# Side-chain swaps in a minibinder for a pyridoxamine 5'-phosphate oxidase domain protein

The target is a Mycobacteriales protein containing a putative pyridoxamine 5'-phosphate oxidase domain.

Target sequence: MTGWEWPLSFAARDFRPYGRGPSVRSVGGVIKFRFLEDDMVDGNVVEAVTVEEAWTLLASRELGRVATSASGEPDIYPVNYFADAGRILFRTAAGTKLSEIAVNPRLAFEADSADDHGGWSVIAKGDARILVTTRDIAAADGLPLRSWVPTLKYDYVEIAVDEISARRFVFGPEPERYPM

Starting binder: MTLEEMIARIAELEAAIFAGLAGKNLDLEDFKEHRQVYEDLGDDADEGMRARFLEVLEQVQEYYAEKRRRERRQ

Here is the predicted structure of the unmutated complex.
Amino acid sequence: MTGWEWPLSFAARDFRPYGRGPSVRSVGGVIKFRFLEDDMVDGNVVEAVTVEEAWTLLASRELGRVATSASGEPDIYPVNYFADAGRILFRTAAGTKLSEIAVNPRLAFEADSADDHGGWSVIAKGDARILVTTRDIAAADGLPLRSWVPTLKYDYVEIAVDEISARRFVFGPEPERYPM
Amino acid sequence: MTLEEMIARIAELEAAIFAGLAGKNLDLEDFKEHRQVYEDLGDDADEGMRARFLEVLEQVQEYYAEKRRRERRQ
């Protein structure tokens, strides 16, 4: 039998890697010892990856999604981003998004990639700041951020990431449903 | 809106924003409209206007950061 989260929590500390606070869990909390917990129905494989691998995956892509929340109102939108050294940086032209970030700087970020054989997904969370000084803006101007939309007016946002996790998955053939 | 009307509206909104910052009662709709009018200026906005947008943004960001600090202490 498989299927779910049996009490194999013995193989993993019974904790959530996405906790927040001062070193809520001193490590990324990623344990990679089995390739899936629920693969028999779908044929998919889900593996947790290390924090280091998660950052490598983020650095390999340029398009992701940012989720904001102000007064309980969620929003999500795509961004071209740069990931390095514990931070994610992107540009946005939309003033309404800047106001949401100023009010509640706690952002979630997601990037993924997939092909016919499998893929990965990374989720990061952290506190954002909008770059307002000449020094910070000049440094950001030197980063390889691609223009998502041709516009002359935008602001940089930097997420100081304090929670990150990633998963890898492998697609398998569809299981046979019934014997003939 | 004409260019002259946009510039006048920006000045009104900046006065309201700075009054709200000083009184600790910032109306977020004033900040949102301020950003919208600056976006509507497009190519008519010069570097001086951009510097003012950044100043307002800095002040608003700090206003909410301080508000969060006060709330954590309570």

All structures and binding effects here are model predictions, so experiments could tell a different story.

## Q61→I

With Q61→I on the binder, predicted affinity falls far below that of the starting design. In helix 3, Q61 rests against the target's I130 and hydrogen bonds to its backbone. Isoleucine's side chain cannot make that bond, which may be why the variant has no reliable docked structure. Q61 stays.

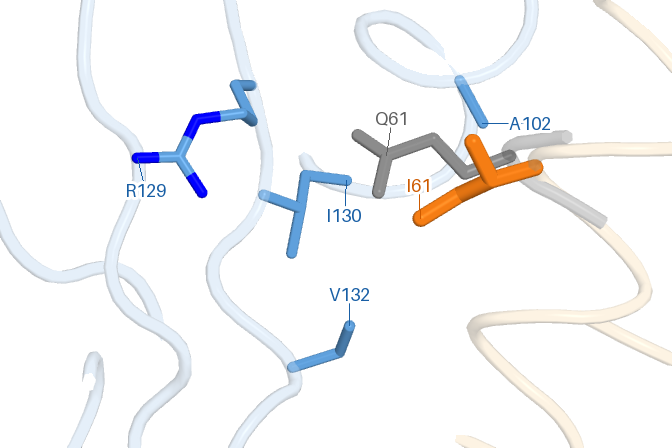
Q61→I, with the old side chain in gray, the new one in orange and target residues A102, R129, I130 and V132 in blue. Here and below, any dashes link polar atoms that lie close in one sampled model; the discussion ignores those that don't recur across predictions.

## L54→I and R68→K

Set against the starting design, the variant with L54→I and R68→K is predicted to bind far worse. In helix 3, L54 touches the target's I137, while R68 lies against target P105 and hydrogen bonds to the backbone of A102 and V103. Lysine keeps the charge but lacks arginine's broad hydrogen-bonding tip, and isoleucine branches closer to the backbone than leucine. Either could be responsible, and neither is kept.

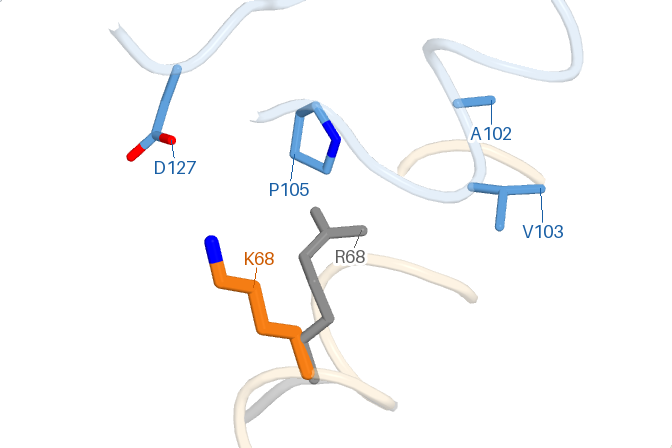
R68→K beside target residues A102, V103, P105 and D127.

## L28→I

Given L28→I, the binder is expected to hold the target more strongly. Leucine at this helix 2 position meets the target's V103, whereas isoleucine reaches both V103 and S99. The binder's R35 also gains a contact with target L98. Snugger packing along this target helix plausibly explains the gain, and this becomes the best design so far.

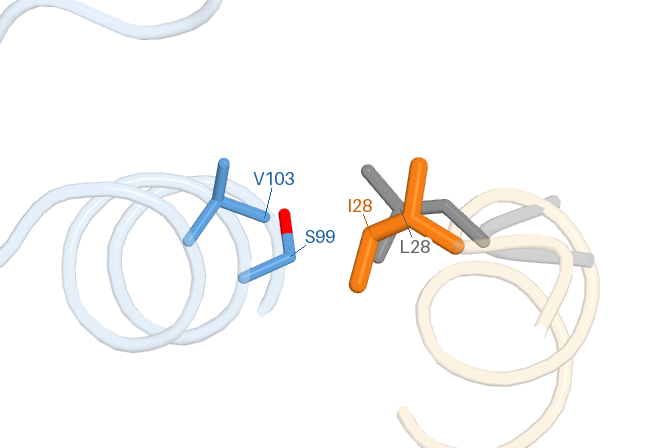
L28→I beside target residues S99 and V103.

## L54→Y

L54→Y is predicted to be unfavorable for binding. Both side chains sit against the target's I137, so the contacts alone don't explain the drop. A bulky ring with a polar tip may suit this nonpolar spot less well. L54 stays.

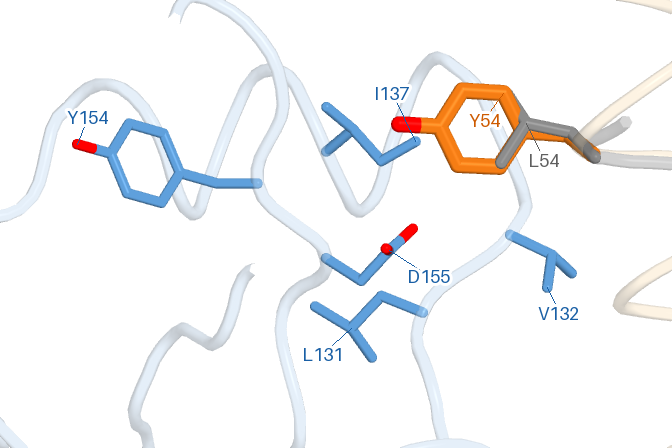
L54→Y with target residues L131, V132, I137, Y154 and D155.

## R50→Y, F53→A and R68→K

The modelled complex with R50→Y, F53→A and R68→K is far weaker than that of the best design so far. Before these helix 3 swaps, R50 only brushes the target's I137 and Y154, and F53 only brushes its L98 and D155. R68 has firmer ties, through its hydrogen bonds to the target backbone. That makes R68→K a suspect, but the variant cannot be placed reliably and the effects cannot be separated. All three are dropped.

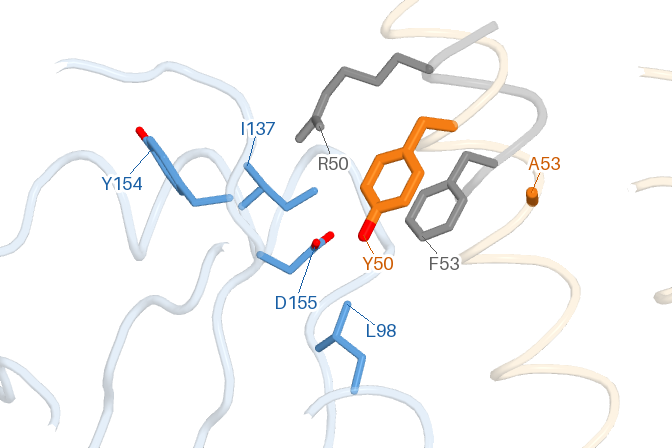
R50→Y and F53→A laid onto the earlier design's pose, with target residues L98, I137, Y154 and D155.

## R35→E and F53→H

Calculations indicate that R35→E with F53→H favors complex formation. In helix 2, R35 touches the target's G95 and L98 and forms a salt bridge with its D155; glutamate keeps only the G95 contact. H53, like the phenylalanine before it, just grazes D155.

The surrounding interface shifts too. Binder F31 gains target A102, binder E39 gains target A94, and the binder's loop residue D43 hydrogen bonds to target T151. Meanwhile, binder I28 and K32 ease away from target S99, and binder L57 from target V132. The benefit may come from this resettling, though neither swap can claim it alone. Both carry forward.

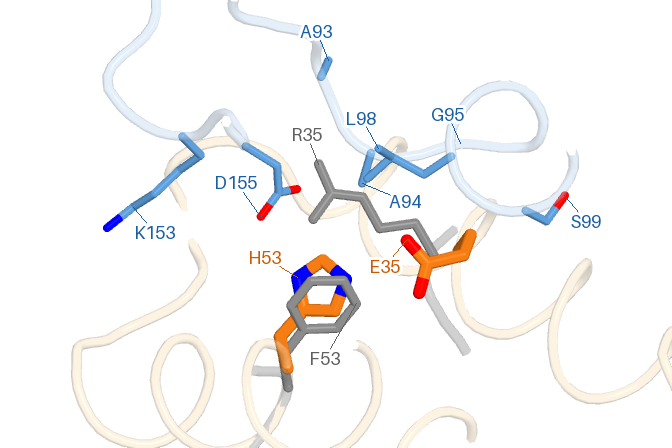
R35→E and F53→H with target residues A93, A94, G95, L98, S99, K153 and D155.

## R50→K and Y64→F

With R50→K and Y64→F, predicted affinity roughly matches the best design so far. In that design, R50 hydrogen bonds to the backbone of target Y154 and forms a salt bridge with D155; lysine instead leans on target K153. Farther along helix 3, F64 keeps tyrosine's contact with target V103 but loses A102. The contacts don't explain why these losses cost so little. Neither swap is kept.

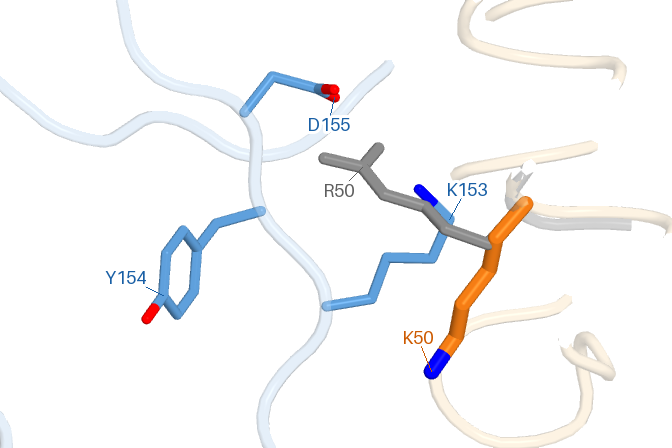
R50→K beside target residues K153, Y154 and D155.

## I28→L

Compared with the best design so far, the I28→L variant is about equal in predicted binding. Both side chains now touch only the target's V103. Isoleucine's earlier advantage came with a contact to target S99 that has since gone, suggesting that its value depends on the rest of the binder. I28 stays.

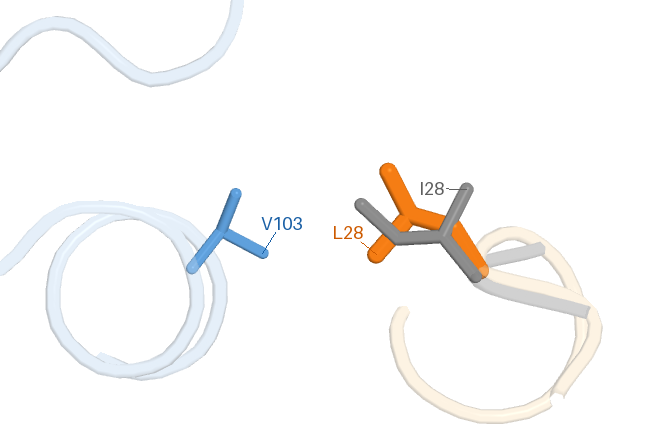
I28→L beside target residue V103.

## K32→E

If the binder takes K32→E, it is expected to bind about as strongly as before. Lysine and glutamate both merely skim the target's S99 from helix 2, which probably leaves the charge reversal little to act on. K32 stays.

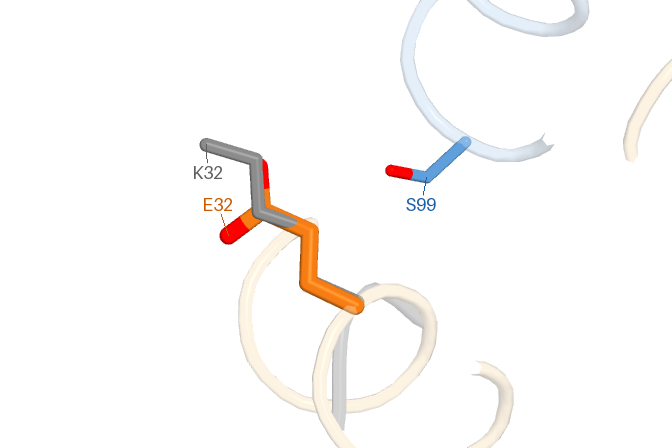
K32→E beside target residue S99.

## E35→L, Q36→Y and R72→A

Together, E35→L, Q36→Y and R72→A are predicted to be favorable for binding. Where E35 meets only the target's G95, leucine covers G95, L98 and S99. Its helix 2 neighbor Q36 hardly reaches target T96, while tyrosine settles against G95. Position 72, in helix 3, has no lasting target contact either way. Elsewhere, the binder's H53 now presses against target D155 and hydrogen bonds to it.

Glycine leaves room on a helix surface, and leucine can fill it without the cost of burying a charge. That is a plausible contribution, though no swap is isolated here. All three join the best design so far.

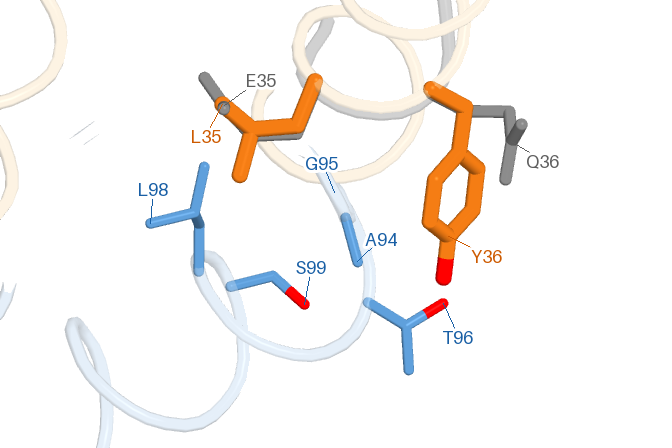
E35→L and Q36→Y with target residues A94, G95, T96, L98 and S99.

## K32→N and H53→S

The complex carrying K32→N and H53→S is predicted to be less tight than the best design so far. N32 turns a glancing contact with target S99 into a hydrogen bond, but the short S53 loses histidine's bond and packing with target D155. Binder F31 also loses target A102, and binder E39 loses target A93. The losses appear to outweigh the new bond, and both swaps are dropped.

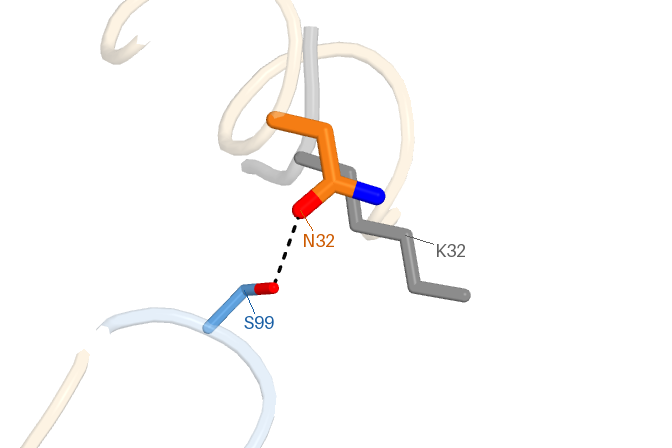
K32→N beside target residue S99.

## L35→S, D43→K and R68→S

By calculation, L35→S, D43→K and R68→S together strongly disfavor complex formation. No dependable structure emerges, but the old contacts suggest why. Serine is small for replacing either L35 against target G95, L98 and S99, or R68 against target V103 and P105. D43 hydrogen bonds to target T151 and the backbone of L152, an arrangement that a long, positive lysine is unlikely to reproduce. None is kept.

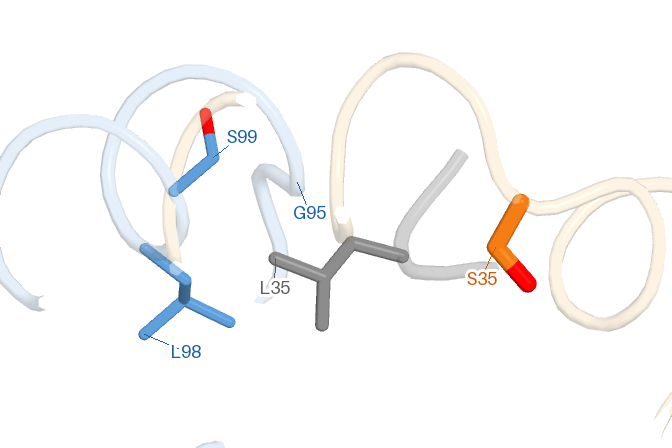
L35→S laid onto the earlier design's pose, with target residues G95, L98 and S99.

## Q61→V

With Q61→V, computed affinity drops far below the best design so far, and the binder's placement becomes uncertain. Like isoleucine, valine is branched, nonpolar and unable to replace glutamine's hydrogen bond to the backbone of target I130. Both single swaps point to a need for glutamine's reach and polar tip. Q61 stays.

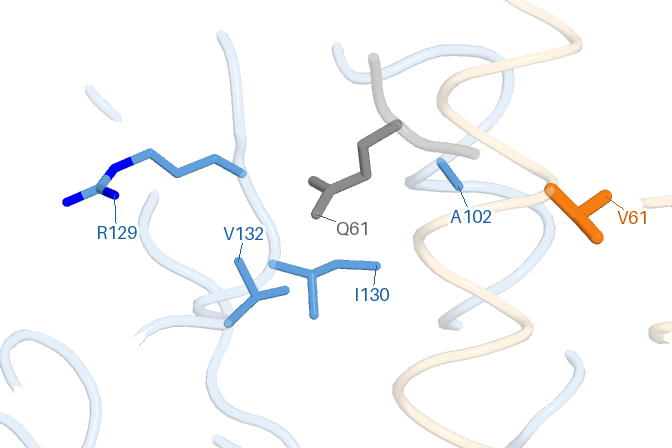
Q61→V laid onto the earlier design's pose, with target residues A102, R129, I130 and V132.

## E39→M and R50→W

Against the best design so far, the variant with E39→M and R50→W shows far weaker predicted binding. From helix 2, E39 lies along the target's A93 and A94 and hydrogen bonds to the backbone of G95. Methionine is a poor substitute in such a bond, and tryptophan cannot form R50's salt bridge with target D155. Either loss could matter, and there is no trustworthy structure to inspect. Both swaps are dropped.

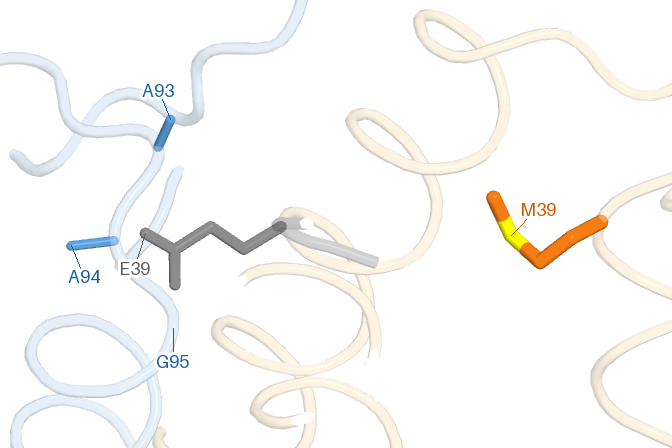
E39→M laid onto the earlier design's pose, with target residues A93, A94 and G95.

## I28→W, F31→S and G42→Y

Given I28→W, F31→S and G42→Y, the binder is expected to bind far less strongly. Tryptophan may crowd the spot where I28 meets target V103, and serine removes the helix 2 ring that covers target S99 and A102. G42 scarcely touches target K153, but tyrosine could strain the binder loop it sits in. With no convincing docked arrangement, these remain possibilities. None of the swaps is kept.

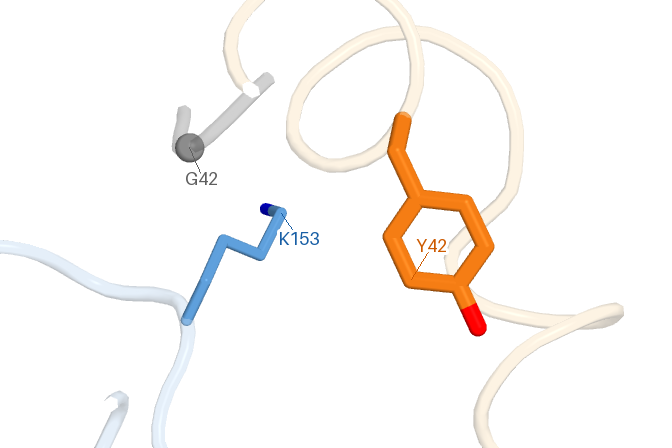
G42→Y laid onto the earlier design's pose, with target residue K153.

## E58→D and R68→I

E58→D with R68→I is predicted to be highly unfavorable for binding. In helix 3, E58 rests on target V132, which the shorter aspartate may struggle to reach. Isoleucine cannot supply R68's hydrogen bond to the backbone of target V103. The variant's own contacts are uncertain, and neither swap carries forward.

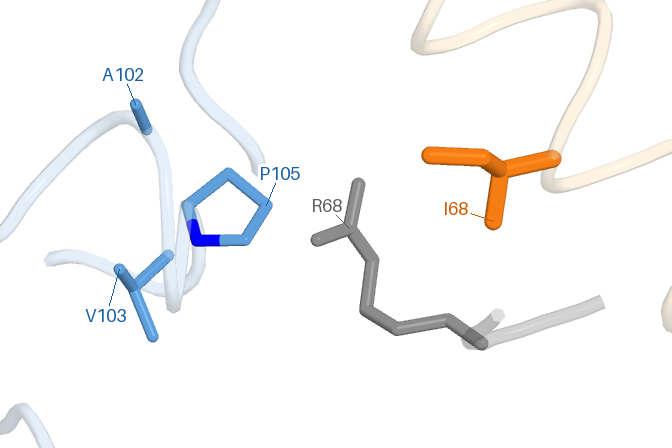
R68→I laid onto the earlier design's pose, with target residues A102, V103 and P105.

## Y36→Q and Y64→F

Calculations indicate that Y36→Q with Y64→F is roughly neutral for complex formation. Q36 gives up tyrosine's contact with target G95, while F64 keeps both target A102 and V103. This suggests that neither the ring at binder position 36 nor the hydroxyl at 64 is essential. The best design so far is unchanged.

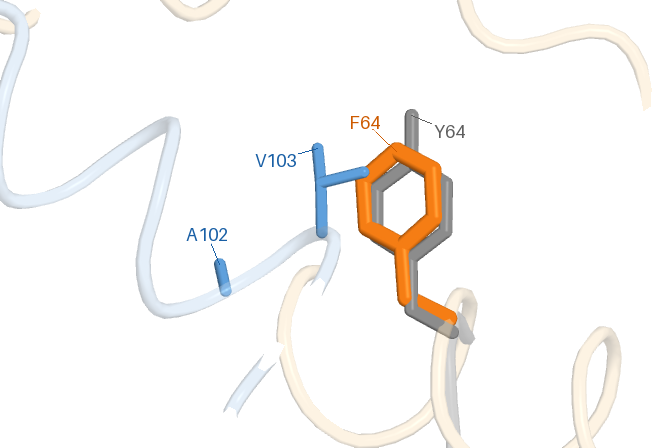
Y64→F beside target residues A102 and V103.

## The best design overall

The top-ranked design carries L28→I, R35→L, Q36→Y, F53→H and R72→A. It is predicted to bind far better than the start, with a confidently modelled interface.

Final binder: MTLEEMIARIAELEAAIFAGLAGKNLDIEDFKEHLYVYEDLGDDADEGMRARHLEVLEQVQEYYAEKRRREARQ

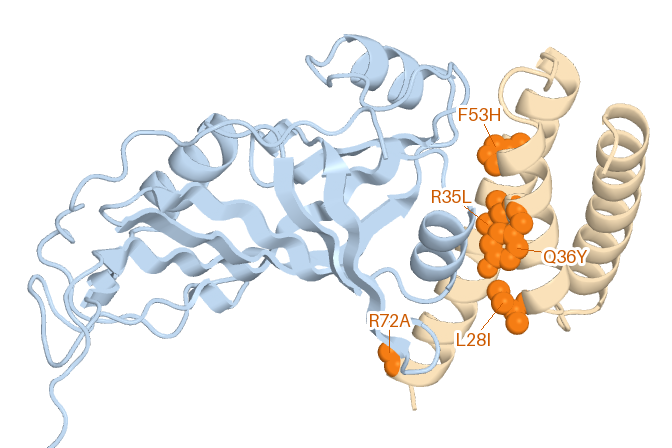
The whole final complex, with the target in pale blue, the binder in pale orange and side chains that differ from the start as orange spheres.

## What this target wants from a binder

The predictions favor polar side chains that reach the target's backbone. The clearest case is binder Q61 at target I130, where branched nonpolar replacements are very costly. Binder R68 at target V103, E39 at target G95 and D43 at target T151 and L152 also look worth preserving. Every variant altering them fares far worse, even with lysine at 68, though each includes other swaps.

They also favor nonpolar cover along the target helix from G95 to V103: isoleucine or leucine at binder position 28, phenylalanine at 31, leucine at 35 and an aromatic ring at 64. Against target I137, leucine at 54 is preferred to tyrosine. Near target D155, the favored designs have histidine at 53 and a positive side chain at 50.

Binder positions 32 and 36 appear more forgiving. The changes to avoid, as far as the combined swaps can show, are shrinking the packing residues to serine, putting bulky rings at 28, 42 or 50, and removing the polar tips that bond to the target's backbone.